The target is the thiosulfate sulfurtransferase GlpE from Pseudomonadota.

Target sequence: MRTAVLGLALALLLTPAFAGDYQPVDVTKLPEVKQSKLGLYLSAPEAYKMKSEGGAKVLFVDIRTKGEFLFLGTPTVIDQNIPYMEIDDPASWDKKNNRYTMSPNSDFVGAISALATHMNRAKSDPIILICRSGDRSSRAANLLQEAGYTKVYSVVDGFEGDMSPAGRRDVNGWKNANLPWTYKITEGQAYIR

Starting minibinder: QRVLTPTEERFAAKREMLLLMLKAVRRGPAAGSEDSREMMQDIEAALADLDAEIARYRRENGR

Modelled complex:
């Protein structure tokens, strides 16, 4: 008589299983447009892990346009939006690609340097770059490498991810991986230059 | 030997950065791709626009 130990109800040890819709990118088989000279690649989940573990020692920069940052939201862990390119003003149309033309942001390297200085980071310290789907971030990583940065990571599936055959961004990326993101951006994150 | 105005210093800095961007595309893993050629054209257009702006500034300011 007497079993005195109430078994601890084992709350589900399973994390929420959203990952079933997320399709991981094989970083060993990247399309050319996602490749960088440094060859430092992260999936969105890997970028979140690196930033979460490194804190302020890892810069995490959203390099999308100000409009993308403002209207589509951003990862909650981002340090700043610093656009790599912006939509032209006055606007012009790229008939080949059916999109507005964009121009390089000549302030990009200077703005990265200012952020690194502000956070007491050296050119040898890690920087994670995220854009929509990994194309711009690979190009930006090459630019920073030419400017002397040695640990520049590209998030290869980006914030919104690759496009499916149906024309939607529903296969990978930060949002589809259910990583923390928000529409509530802050002045400290905003690109005001 | 003349001292650059703050505007001339900003032009020089912008030009240097556009040239650095061009160098980065040329030396990148996809340098021969159509996407890279288009990006180089965009950067070259930005340099041409800057040079036109510099020429206007010099005319308007006697520089």
């Amino acid at each position: 008589m007497r079993t005195a130990v109430l078994g601890l109800a084992l709350a589900l040890l399973l994390t929420p299983a959203f990952a079933g819709d997320y399709q991981p990118v094989d970083v060993t088989k990247l399309p050319e447009v996602k490749q960088s000279k440094l060859g430092l690649y992260l999936s969105a989940p890997e970028a979140y892990k690196m930033k979460s573990e490194g804190g302020a020692k890892v810069l995490f920069v959203d390099i999308r346009t100000k409009g993308e940052f403002l209207f589509l939201g951003t990862p909650t862990v981002i340090d700043q939006n610093i656009p790599y390119m912006e939509i032209d003003d006055p606007a012009s149309w790229d008939k080949k690609n059916n999109r507005y033309t964009m121009s390089p942001n000549s302030d990009f390297v200077g703005a990265i340097s200012a952020l690194a200085t502000h956070m007491n980071r050296a050119k040898s310290d890690p920087i994670i770059l995220i854009c929509r789907s990994g194309d711009r971030s690979s190009r930006a990583a090459n630019l920073l490498q030419e400017a002397g940065y040695t640990k520049v990571y590209s998030v290869v599936d980006g914030f919104e991810g690759d496009m499916s055959p149906a024309g939607r961004r529903d296969v990978n990326g930060w949002k589809n991986a259910n990583l923390p993101w928000t529409y509530k951006i802050t002045e400290g994150q905003a690109y005001i230059r | 030997q003349r001292v650059l105005t703050p505007t001339e210093e900003r032009f020089a800095a912008k030009r240097e950065m556009l040239l650095l961007m061009l160098k980065a595309v040329r030396r990148g893993p996809a340098a021969g791709s159509e996407d890279s050629r288009e990006m180089m054209q965009d950067i070259e257009a930005a340099l041409a626009d800057l040079d036109a702006e510099i020429a206007r500034y010099r005319r308007e300011n006697g520089r």

Every structure and binding outcome here is predicted from models of the binder with its target, and none is measured.

Q: The starting design is the first template, the running best against which a candidate is judged. Its loop residue A30 rests against the target's E32. What does the swap A30K do?

A: It is predicted to be damaging, and A30 stays. The candidate has no reliable modelled placement, so its contacts are unknown. Lysine could in principle pair with E32, but the loop may lack room for it.

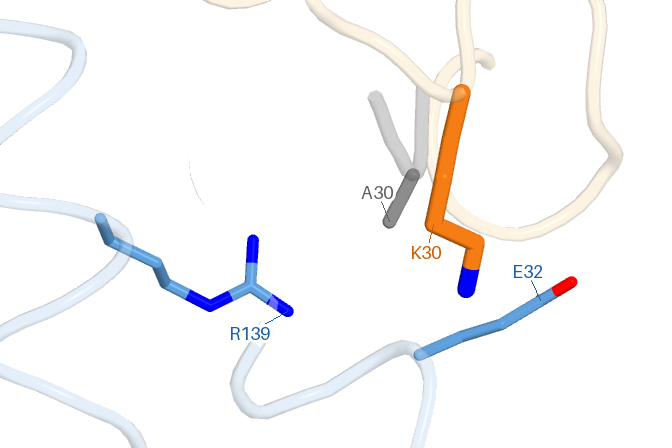
A30K is shown near E32 and R139, with the old side chain gray, the new one orange and target residues blue. Only one of the repeated predictions is pictured each time, with dashes for its possible hydrogen bonds; the text follows the consensus of the predictions, so the two can differ.

Q: M17, in the binder's first helix, touches the target's S106 and V109. How does M17L fare?

A: Predicted affinity is lower, so the template is unchanged. No convincing complex emerges. Branched leucine may fit this spot less easily than flexible methionine.

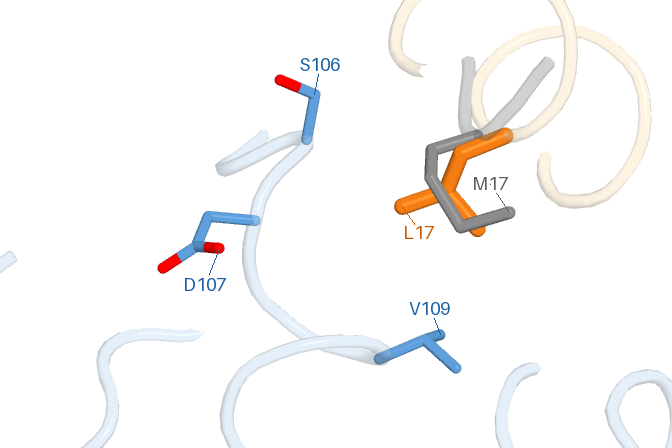
M17L is overlaid on the template's pose beside target S106, D107 and V109.

Q: Binder L20 lies against the target's helical residues L143, E146 and A147. What comes of L20F?

A: The swap is predicted to be damaging and is dropped. The binder's position becomes uncertain, perhaps because a rigid ring cannot nestle against that helix as leucine does.

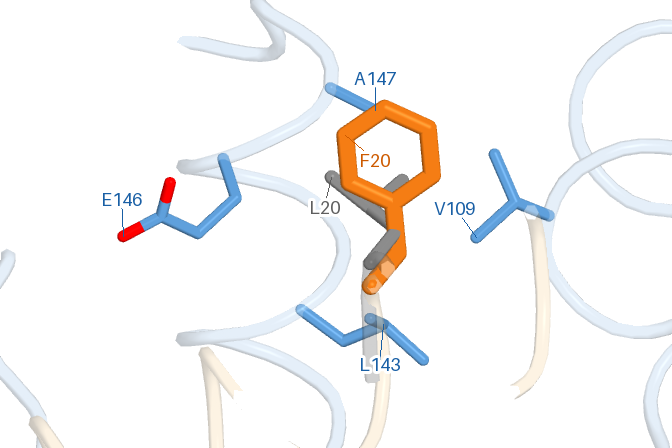
L20F is shown with target V109, L143, E146 and A147.

Q: D35, in the binder's second helix, contacts target V33. What happens with D35S?

A: Predicted affinity is higher, and this candidate becomes the template. S35 hydrogen-bonds to target R139. Elsewhere, binder I43 meets target P104, while binder E38 loses its salt bridge to target K96. Serine probably helps by supplying a polar contact without holding a charge against nonpolar valine.

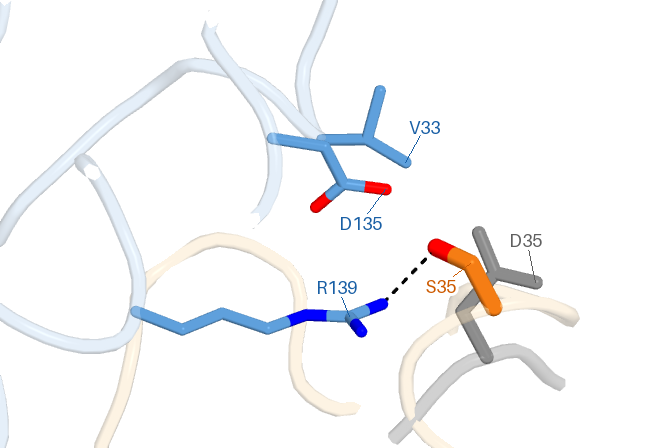
D35S is shown with target V33, D135 and R139.

Q: Binder R27 lies against target E146 and forms a salt bridge with it, but sits near the like charge of target K37. How does R27Y compare?

A: Predicted affinity is much lower, and R27 remains. The model cannot place the binder with confidence. Any relief from repulsion seems outweighed, possibly by the poor fit of an aromatic ring.

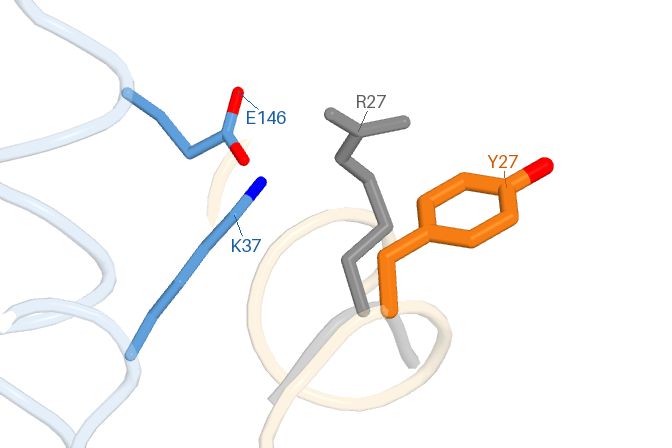
R27Y appears beside target K37 and E146.

Q: In the template's second helix, D42 forms a salt bridge with target R99. What is the effect of D42L?

A: It is predicted to be strongly advantageous and is carried forward. L42 only grazes target M85, M102 and P104, and binder E38 regains its salt bridge to K96. This largely nonpolar patch probably prefers an uncharged neighbour, though such light contacts hardly explain the size of the gain.

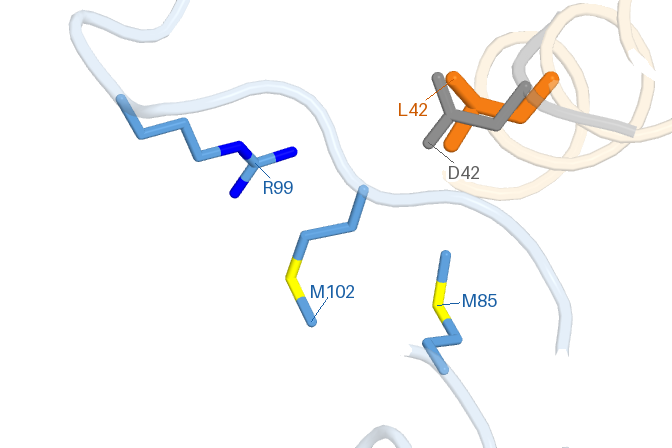
D42L is shown with target M85, R99 and M102.

Q: V25, in the binder's first helix, just brushes target R139. What about V25W?

A: This swap is predicted to be severely damaging, so V25 stays. No dependable bound arrangement is found, suggesting that tryptophan is too large for the space.

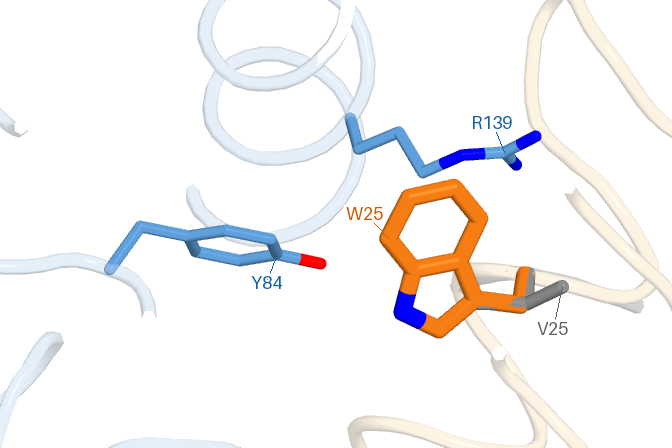
V25W is overlaid on the template's pose near target Y84 and R139.

Q: M39, in the binder's second helix, leans on target M85 and R139. How does M39R do?

A: The candidate has far lower predicted affinity and is set aside. Its binding geometry is unresolved. Arginine would put a positive charge beside R139 and probably spoil the nonpolar contact with M85.

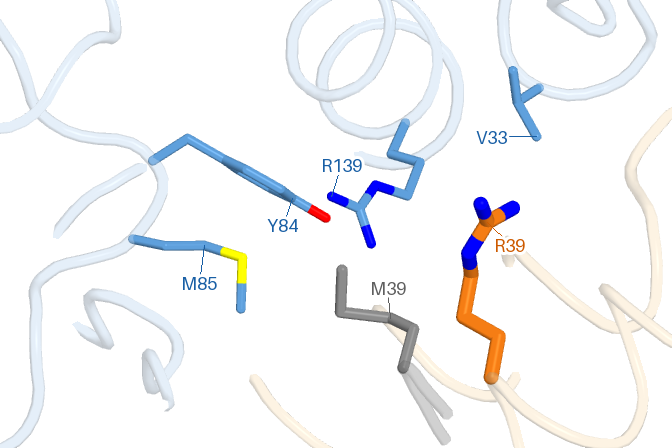
M39R appears among target V33, Y84, M85 and R139.

Q: Binder A24 sits against N142, L143 and E146 on a target helix. What follows from A24W?

A: Predicted affinity is much lower, and the template keeps alanine. The model gives no trustworthy complex, likely because tryptophan wedges apart two closely spaced helices.

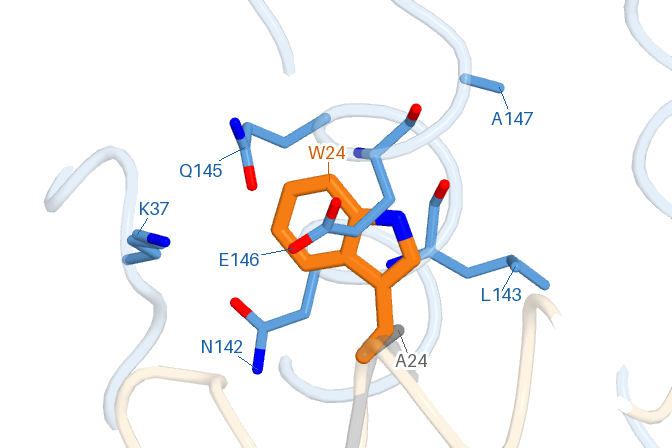
A24W is overlaid on the template's pose by target residues including N142, L143 and E146.

Q: Binder M17 still touches target S106 and V109. What does M17N do?

A: The swap is predicted to be highly advantageous and joins the template. N17 keeps both contacts and hydrogen-bonds to the backbone of target F108 and V109. Binder K14 gains a salt bridge to target D107, while binder A24 loses touch with E146. The amide probably satisfies backbone groups that neither methionine nor leucine can.

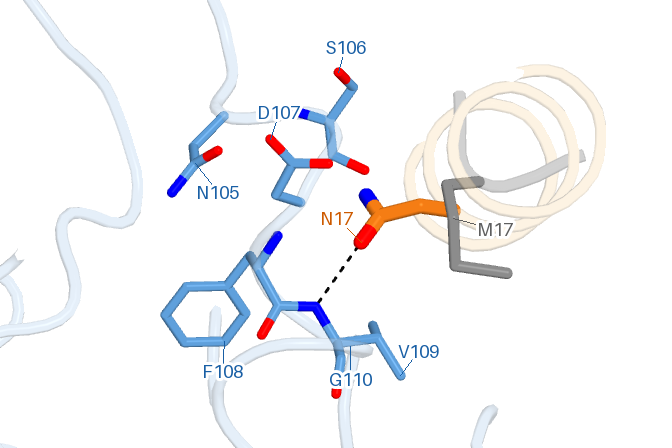
M17N is shown with target N105 through G110.

Q: E34, in the binder's second helix, forms a salt bridge with target K96. How does E34D compare?

A: It is predicted to be tolerated, with no real gain, so E34 stays. The shorter D34 makes no lasting target contact, which suggests that this salt bridge contributes little.

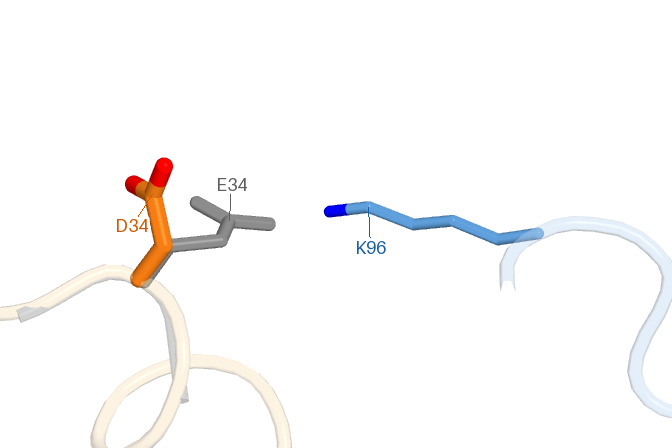
E34D appears beside target K96.

Q: Binder A24 now touches target N142 and L143. What happens with A24M?

A: It is predicted to be very damaging and is not kept. The binder has no clear placement. Since flexible methionine fails as tryptophan does, size is the likely problem.

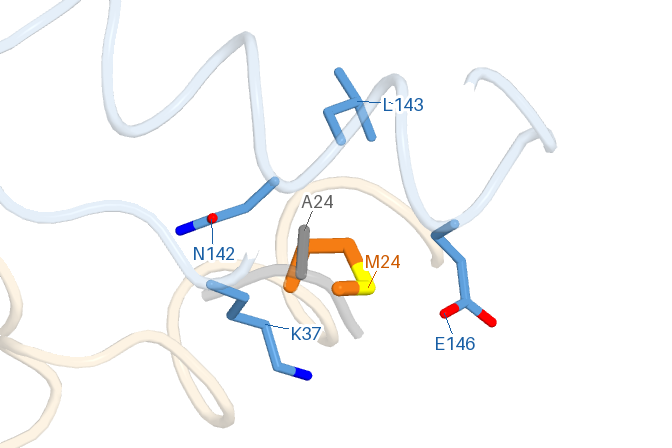
A24M is shown with target K37, N142, L143 and E146.

Q: Binder L42 lightly contacts target M85, M102 and P104. What comes of L42W?

A: Predicted affinity is about the same, and leucine stays. W42 settles against target M85, T101 and M102, while binder E38 gains a salt bridge to target R99 and loses its close packing with K96. The site apparently has room, but filling it adds little.

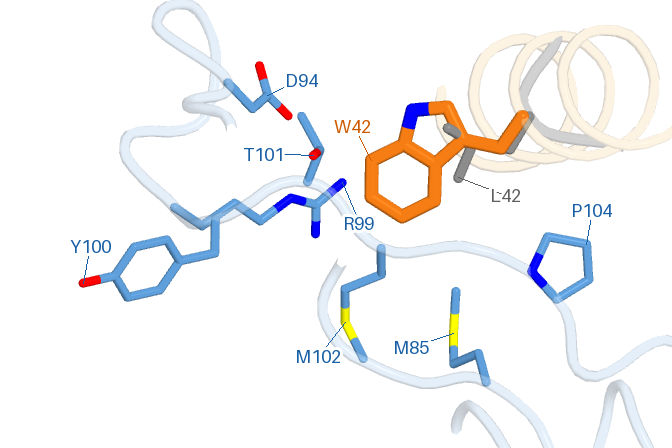
L42W appears among target residues including M85, R99, T101 and M102.

Q: Binder N17 touches target S106 and V109 and hydrogen-bonds to the F108 and V109 backbone. How does N17L fare?

A: Predicted affinity is far lower, so asparagine is retained. As before with leucine here, the modelled complex is unreliable. Its side chain cannot form those hydrogen bonds, and its shape may also fit poorly.

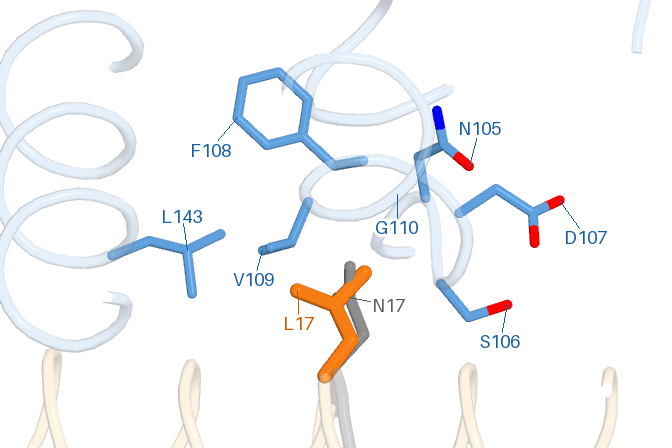
N17L is overlaid on the template's pose near target N105 through G110 and L143.

Q: Binder V25 makes only glancing contact with target R139. What is the effect of V25N?

A: The swap is predicted to be tolerated, leaving the template as it is. N25 likewise skims R139, while binder L20 loses contact with target L143 and binder S36 loses its hydrogen bond to R139. Size seems to matter more than polarity here.

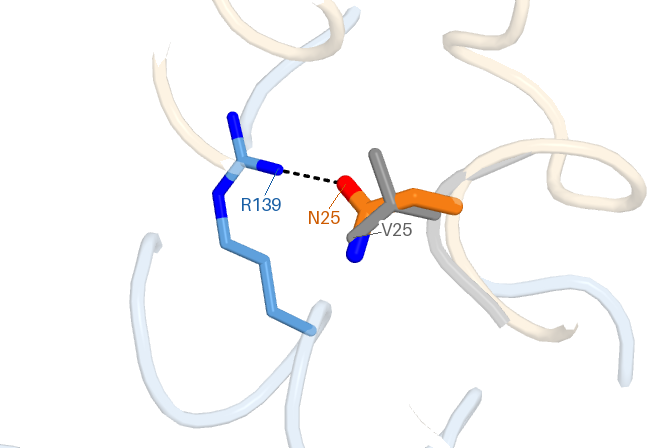
V25N is shown beside target R139.

Q: Binder R27 still pairs with target E146, close to the positive K37. What about R27S?

A: Predicted affinity is essentially unchanged, and R27 stays. S27 hydrogen-bonds to both K37 and E146, while binder L20 loses contact with target L143. New hydrogen bonds and less repulsion may offset the lost salt bridge, so tyrosine's failure probably reflects its shape more than the missing charge.

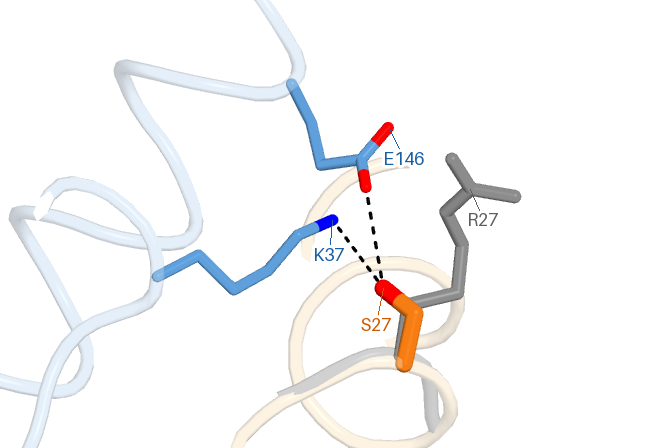
R27S appears with target K37 and E146.

Q: K14, in the binder's first helix, touches target S106 and forms a salt bridge with D107. What does K14H do?

A: It is predicted to be damaging, so lysine remains. H14 touches both residues and hydrogen-bonds to S106, but the salt bridge is gone. A mostly neutral histidine is probably a poorer partner for aspartate.

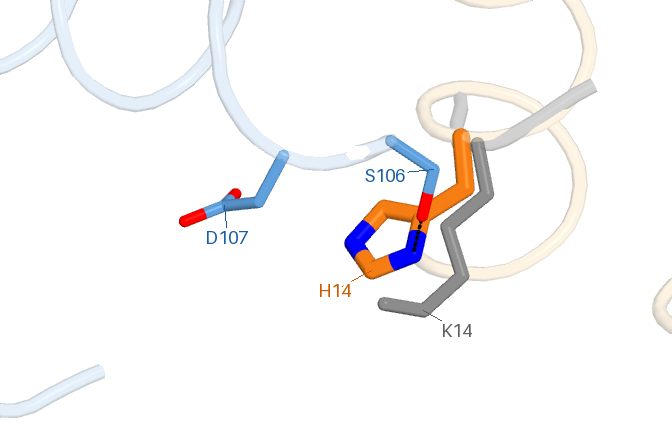
K14H is shown with target S106 and D107.

Q: Which design is best overall?

A: The one carrying D35S, D42L and M17N. Its predicted affinity is far higher than the starting design's, and its interface is modelled with confidence.

Final minibinder: QRVLTPTEERFAAKRENLLLMLKAVRRGPAAGSESSREMMQLIEAALADLDAEIARYRRENGR

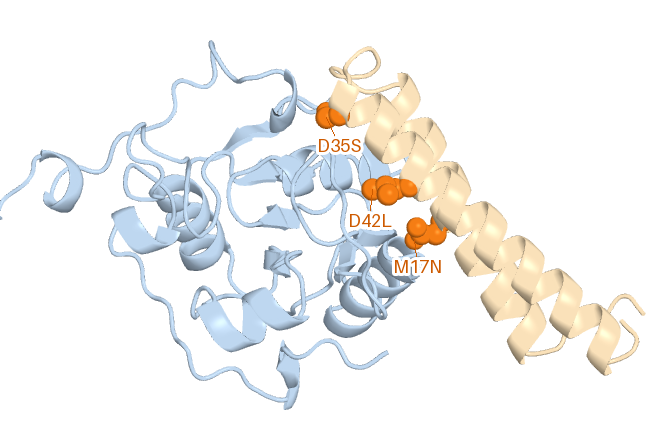
The whole final complex shows the target in pale blue and the binder in pale orange, with side chains that differ from the start as orange spheres.

Q: What does this target want from a binder?

A: On the binder's first helix, the predictions favor asparagine at 17 to bond with the backbone of target F108 and V109, and a positive charge at 14 facing D107. Against the target helix bearing L143, they favor leucine at 20 and a tiny side chain at 24. Binder L18, M21, K23 and the loop's P29 also line the modelled interface, though no swap tests them.

On the second helix, they favor serine at 35 to bond with target R139, methionine at 39 against M85 and R139, and a nonpolar residue at 42, where leucine and tryptophan do about equally well. There is also latitude for asparagine at 25, serine at 27 and aspartate at 34.

The predictions argue against bulk at 24, the aromatic rings tried at 20, 25 and 27, leucine at 17, lysine at 30, arginine at 39, and aspartate at 35 or 42.